Interviewer: An aspartate in a helix of our target, a DUF6129 domain-containing protein from Hyphomicrobiales, meets two of this nanobody's loops.

Target: MTVNSNDLAEIGKELTAAGVDGALFATLRGRFPHLSWTRCDASDVVEEPFQTIGGFDLHLIDTRDHCVHIVSDPEHATGIILATRSATA

Starting nanobody: EVQLVESGGGLVQPGRSLTLSCAASGFDVDYRIMGWYRQAPGKQRELVAAIAFDNDYQADSVKGRFTISRDNAKNSIYLQMNSLRPEDTALYYCARLLLSRNGGGTFVWGQGTQVTVSS

Computed backbone of the complex, before any changes:
């Protein structure tokens, strides 16, 4: 299962409404159970984000080979990383 | 400077348990992707467990037996190893992982702690 444009639109709406809490992540997991969801710190990803929305860096990932690969094309993405900043220095 | 210091290794009999600890300095482990690797003599280093915010990963060879966890107050991660087997004998490393197009990589390694499982 991959990310489609409707998924991205719905995810964007949830992210623009969000505070930084666990309820948002649980909501997204529940609404999009077909996707793999991971949270991390923005400093954990060396690639530019696919999109920055609501204070989060959103990265697309492909996990089909049991490793996490950052991808740029939603048609190749099986999951999403939501990355936040925990420290600037 | 960034450092990772592993401890808790030792000699144990098959079927027993050990808990490995990794103390981090120079960065907070909170929300960061951390992992445990192991390397047996003559073999390549392999990832055995990883933890992100609230998910974890376990290699198939240790699934159900090893559990990774995090204690943000102590800035540490742990590897609980149960039902140890001789093939788990290796030098165990704590690492911080970075994600990329190439399936990830490691940023920082510890010095390792030896686990030996023999009867």
């Amino acid at each position: 299962m991959t990310v489609n444009s409707n998924d991205l639109a719905e995810i964007g709406k949830e992210l623009t409404a969000a505070g930084v809490d666990g309820a948002l992540f649980a909501t997204l997991r529940g609404r999009f159970p077909h996707l793999s969801w991971t949270r991390c710190d923005a400093s954990d990803v060396v690639e530019e984000p696919f999109q920055t929305i609501g204070g989060f860096d959103l990265h697309l990932i492909d996990t089909r080979d049991h490793c996490v690969h950052i991808v740029s094309d939603p048609e190749h993405a099986t999951g999403i990383i939501l990355a936040t900043r925990s420290a600037t220095a | 400077e960034v450092q990772l210091v592993e401890s808790g290794g030792g000699l144990v009999q098959p079927g027993r348990s050990l808990t490995l600890s990794c103390a981090a300095s120079g960065f907070d482990v909170d929300y960061r992707i951390m992992g445990w690797y192991r390397q047996a003599p003559g073999k390549q280093r392999e990832l055995v467990a990883a933890i992100a915010f609230d998910n974890d990963y376990q290699a198939d060879s240790v699934k159900g037996r090893f559990t990774i966890s995090r204690d943000n107050a102590k800035n540490s991660i742990y590897l609980q190893m149960n039902s140890l087997r001789p093939e788990d004998t290796a030098l165990y490393y704590c690492a911080r992982l970075l994600l990329s197009r190439n399936g990830g990589g490691t940023f920082v390694w510890g010095q390792g702690t030896q686990v030996t499982v023999s009867s």

What surrounds that aspartate?

Designer: It is target D44, flanked by a strand carrying R39 and C40 and a loop carrying V45 to E47. Numbering is sequential along each chain, with no antibody scheme. All structures and binding effects here are computed rather than measured.

Interviewer: Binder L98, in CDR3, rests against target D44 and V46. What would you anticipate from L98Y?

Designer: A predicted improvement, making it the running best. Tyrosine keeps the V46 contact, while binder L99 loses target V45. These contacts don't explain the gain.

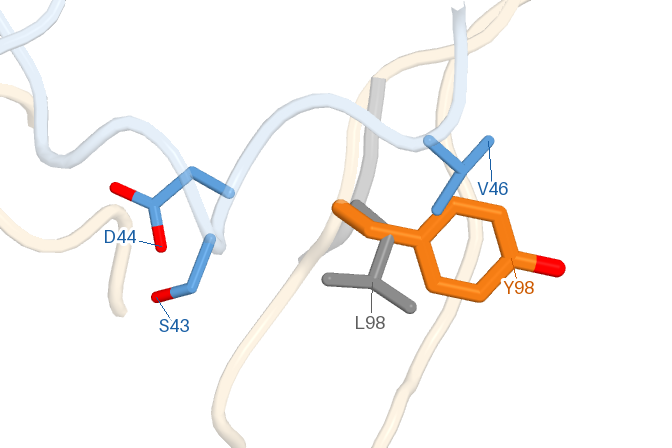
L98Y beside target S43, D44 and V46, with the old side chain gray, the new orange and the target blue. The close-ups each come from a single predicted structure, whose polar contacts are dashed; the text counts only contacts that most of the models share.

Interviewer: Binder D54, in CDR2, touches target F25, while R96, in CDR3, hydrogen-bonds to target S43 and salt-bridges D44. Does D54Y/R96S improve recognition?

Designer: No, predicted recognition worsens sharply, with no reliable pose. Losing the salt bridge may matter, but neither change is isolated.

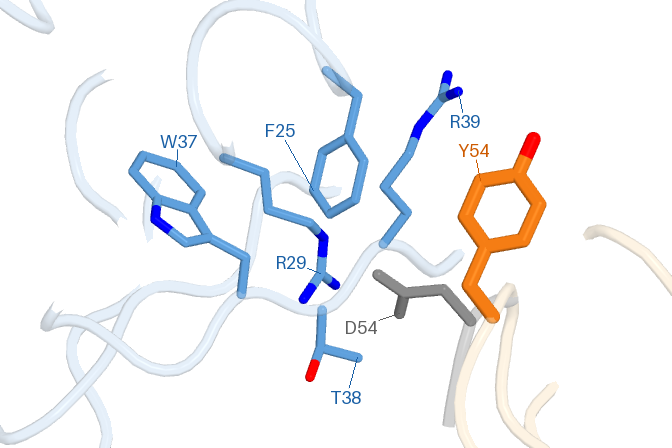
D54Y overlaid on the earlier pose, near target F25 and R39.

Interviewer: Binder L99, in CDR3, touches target V68 and I70 and pairs its backbone with D44 and V46. Is R96S/L99I a gain-of-affinity mutant?

Designer: No, predicted affinity falls steeply, and placement is uncertain. Both mutants lacking R96 fare badly, suggesting its charge matters.

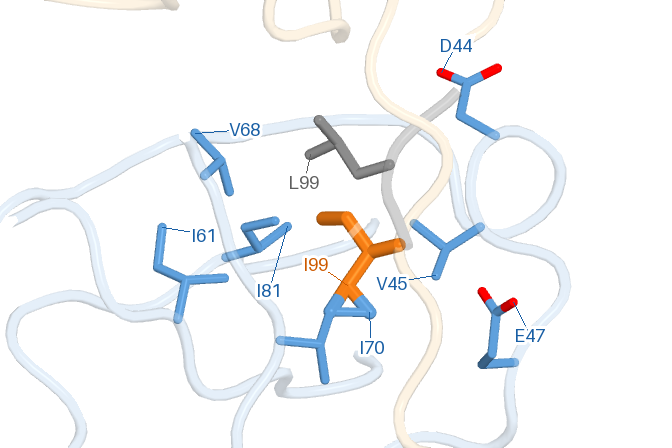
L99I near target V45, V68 and I70.

Interviewer: Binder I33, in CDR1, contacts target C40 and D44; F53, in CDR2, lies against target R39. What would you expect from I33H/F53Y?

Designer: Better predicted binding, so both carry forward. H33 keeps a backbone hydrogen bond to D44, while Y53 adds C40 and hydrogen-bonds to target T84. The hydroxyl may help, though the credit can't be divided.

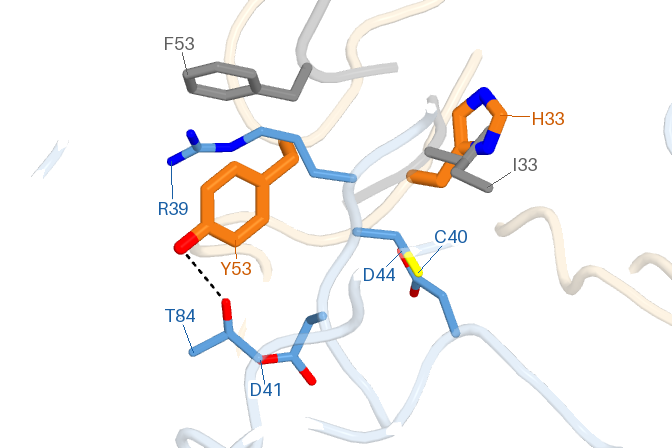
I33H/F53Y beside target R39, C40, D44 and T84.

Interviewer: Does Y53D, replacing that ring against target R39 and C40, improve recognition?

Designer: No, it is predicted to be far worse, without a dependable pose. Aspartate could complement R39's charge, but probably cannot replace the ring's broad surface.

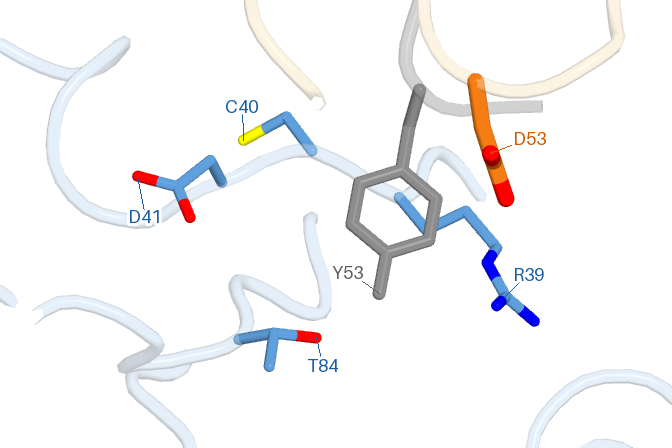
Y53D overlaid on the earlier pose, near target R39, C40 and T84.

Interviewer: Binder Y31, in CDR1, grazes target D41 and D44, and Y98 now touches target D44 and V46. Does Y31H/Y98T gain affinity?

Designer: No, computed affinity drops greatly. H31 stays peripheral, T98 keeps only V46, and binder Y53 loses its hydrogen bond to target T84. Threonine may be too small, though both changes could contribute.

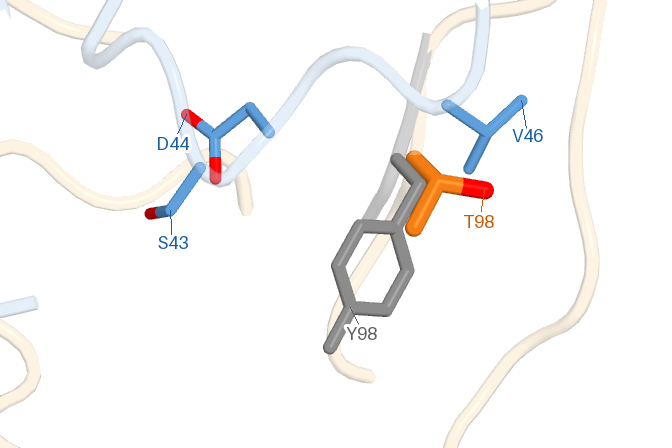
Y98T near target D44 and V46.

Interviewer: Binder L97, in CDR3, hardly reaches target D44, while Y53 covers target R39 and C40. What would Y53D/L97D do?

Designer: Cause a large predicted decline, leaving the pose unresolved. Y53D does that alone, so we learn little about position 97.

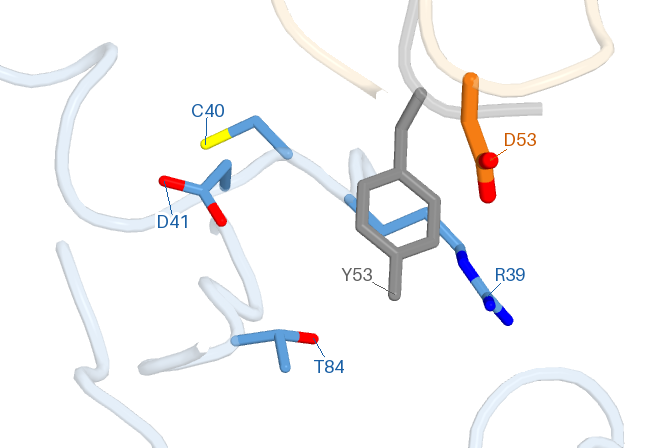
Y53D superimposed on the earlier pose, beside target R39 and D41.

Interviewer: Does Y98L, returning leucine to the spot against target D44 and V46, improve recognition?

Designer: No, modelled recognition is much worse. Leucine touches the same residues, so tyrosine's advantage may lie in its flat shape.

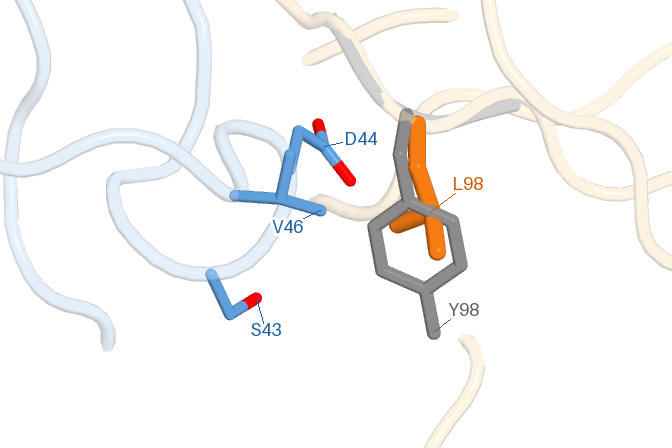
Y98L beside target D44 and V46.

Interviewer: Binder D54 now salt-bridges target R39. R101, in CDR3, salt-bridges target E47 and contacts H69 and I70. Is D54N/R101S a gain in affinity?

Designer: No, expected affinity is far lower, with no trustworthy pose. Removing either charge pair could be responsible.

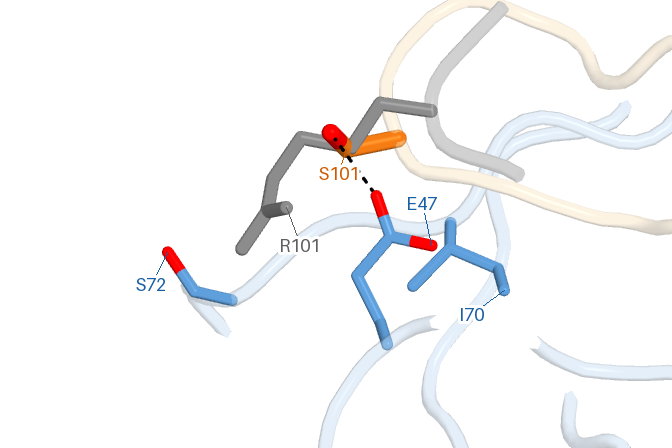
R101S near target E47, I70 and S72.

Interviewer: Binder S100, in CDR3, pairs backbones with target I70, and Y98 leans on target D44 and V46. What do you anticipate from Y98S/S100K?

Designer: A steep predicted decline, with no settled placement. The lost ring and the added lysine are both plausible causes.

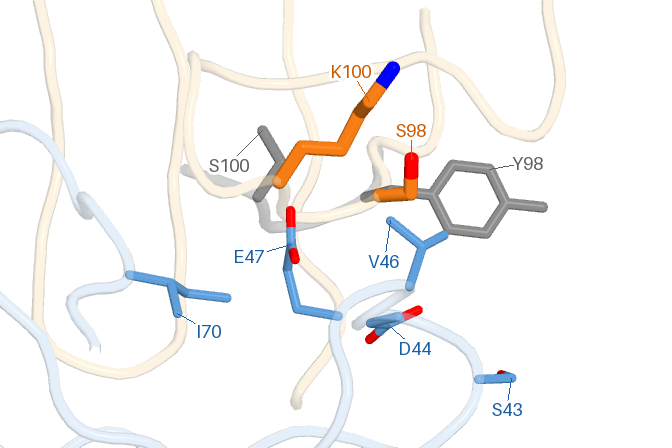
Y98S/S100K near target D44, V46, E47 and I70.

Interviewer: Binder H33 hydrogen-bonds to target D44, and Y53 to target T84. Does H33I/Y53D improve recognition?

Designer: No, predicted recognition worsens greatly and the pose is unreliable. Y53D is probably explanation enough.

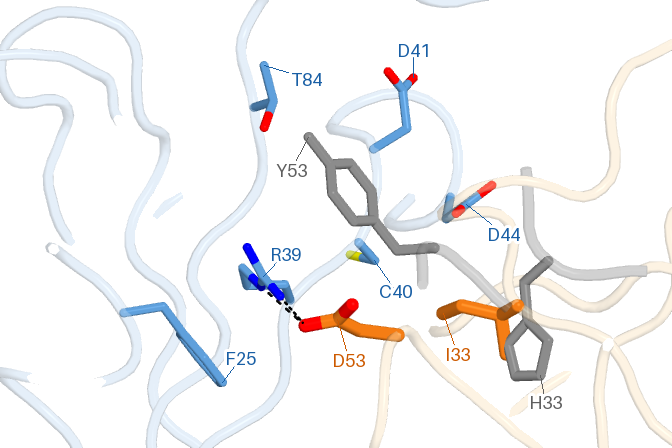
H33I/Y53D near target R39, C40, D44 and T84.

Interviewer: Does Y53D/R101S, replacing the partners of target R39 and E47, raise affinity?

Designer: No, computed affinity falls sharply, without a credible complex. With Y53D present, R101S can't be judged separately.

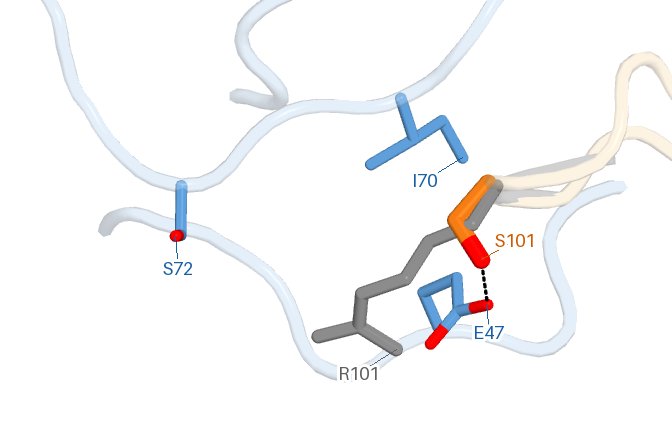
R101S beside target E47, I70 and S72.

Interviewer: What would S100K alone do, where the binder's backbone meets target I70?

Designer: Weaken predicted binding greatly. Lysine lies against target E47, the I70 backbone bond disappears, and binder R101 loses its bond to target H69. The long side chain seems to disturb the loop's fit despite the nearby opposite charge.

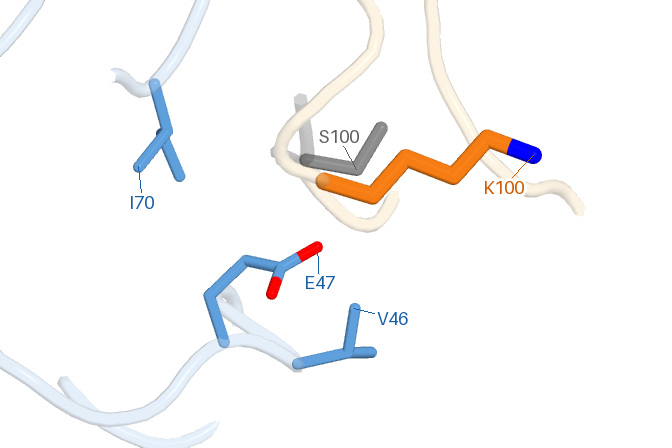
S100K near target V46, E47 and I70.

Interviewer: Binder L97 skims target D44, and L99's side chain now touches target V45 and V68. Does L97I/L99F improve recognition?

Designer: Yes, predicted recognition improves greatly, giving a new running best. I97 remains marginal. F99 keeps the backbone bonds and reaches target T38, C40, V45, V68, I70 and I81, apparently filling a largely hydrophobic pocket.

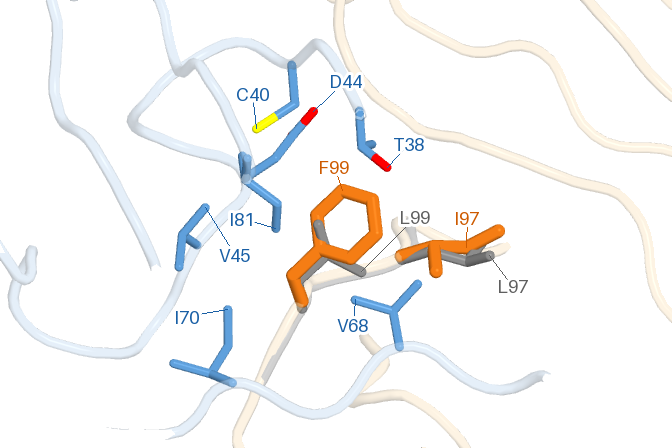
L97I/L99F with target T38, C40, V45, V68, I70 and I81.

Interviewer: Binder Y53 now lies against target R39, C40, D41 and T84; G103, in CDR3, makes a backbone hydrogen bond to target H69. Is Y53R/G103V a gain-of-affinity mutant?

Designer: No, modelled affinity is far lower. R53 brings positive charge close to R39, and V103 touches H69 without the hydrogen bond. Repulsion, lost glycine flexibility or both may be responsible.

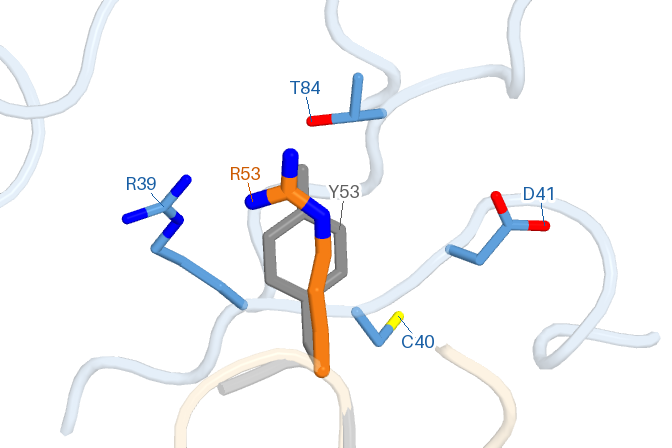
Y53R near target R39, C40, D41 and T84.

Interviewer: What would you expect from F99L, in the pocket around target V45 and V68?

Designer: A predicted decline. Leucine keeps those neighbours and the backbone bonds but loses target T38, C40, I70 and I81. With binder I97 retained, this isolates a benefit of phenylalanine, probably its fuller fit.

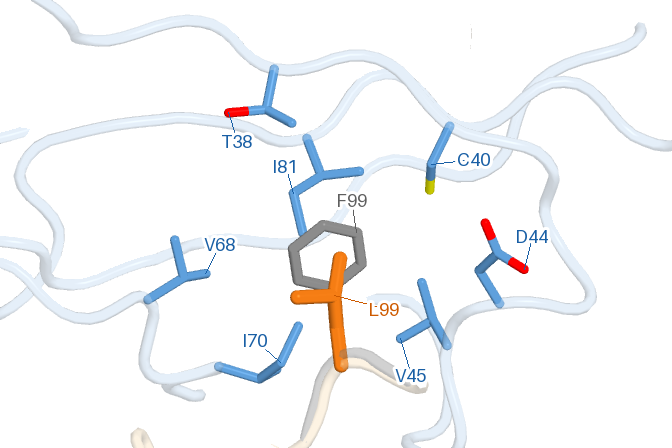
F99L among target V45, V68, I70 and I81.

Interviewer: Binder N102, in CDR3, only brushes target V68 and H69. Does N102H improve recognition?

Designer: No, predicted recognition is essentially unaffected, so N102 stays. Histidine is equally peripheral, which probably explains the tolerance.

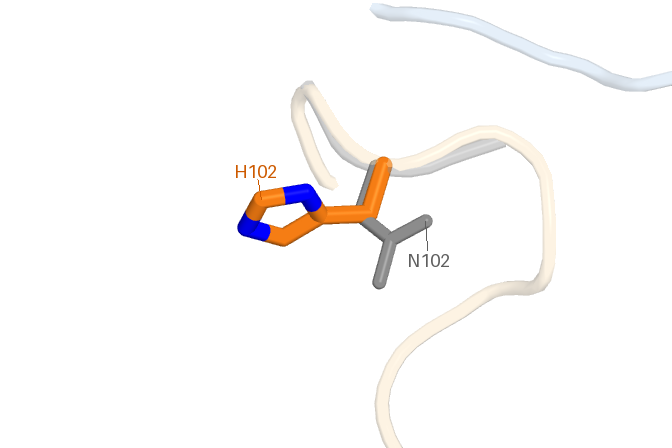
N102H, with no target residue close enough to draw.

Interviewer: Binder H33 has its backbone hydrogen bond to target D44. Is H33R a gain-of-affinity change?

Designer: No, expected affinity is about the same, so H33 stays. Arginine keeps the bond and also leans on D44, suggesting the backbone matters more here than added side-chain contact.

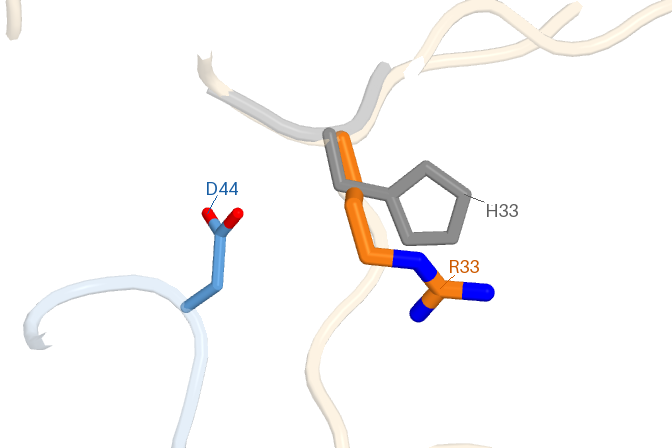
H33R beside target D44.

Interviewer: What about Y53D/F99L, replacing the ring over target R39 and the ring in the pocket?

Designer: A large predicted decline, with no convincing pose. Each change hurts alone, probably through lost packing.

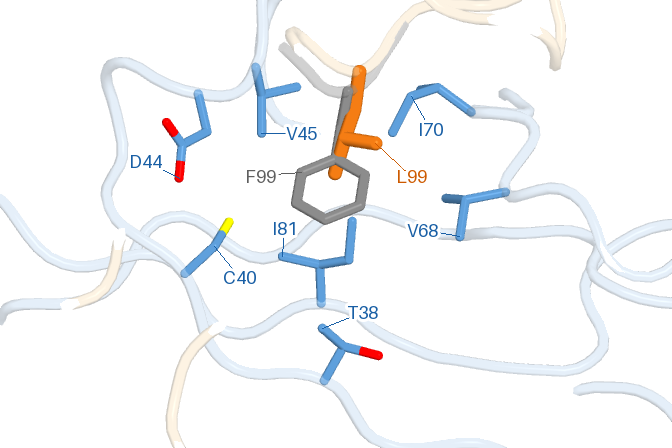
F99L near target C40, V45, V68 and I81.

Interviewer: Which design comes out best overall?

Designer: The one carrying I33H/F53Y/L97I/L98Y/L99F, predicted to bind far better than the start, with a confidently modelled interface.

Its sequence: EVQLVESGGGLVQPGRSLTLSCAASGFDVDYRHMGWYRQAPGKQRELVAAIAYDNDYQADSVKGRFTISRDNAKNSIYLQMNSLRPEDTALYYCARIYFSRNGGGTFVWGQGTQVTVSS

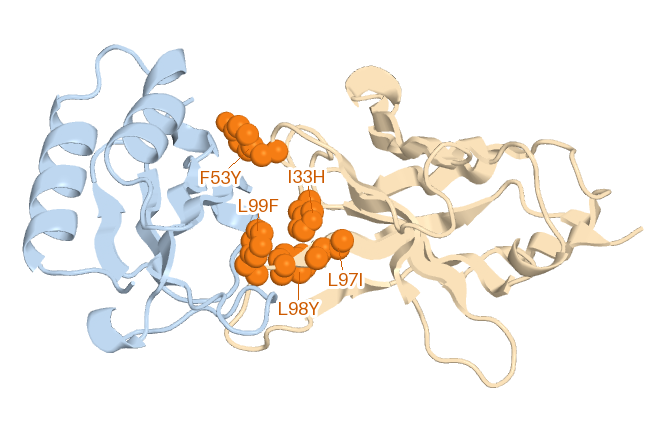
The final complex, target pale blue and binder pale orange, with side chains differing from the start as orange spheres.

Interviewer: What does this target want from a binder?

Designer: The predictions favor aromatic side chains: binder F99 in the hydrophobic pocket, Y98 against target D44 and V46, and Y53 across target R39 and C40. Around them, binder R32, D54, R96 and R101 pair with target D41, R39, D44 and E47 respectively, though no mutant isolates those charges. The models also favor CDR3 backbone bonds to the target, with serine rather than lysine at binder position 100. Binder positions 33 and 102 allow some variation. The changes to avoid are charge at binder 53, smaller side chains at 98 or 99, and bulk at 100 that disrupts the backbone pairing.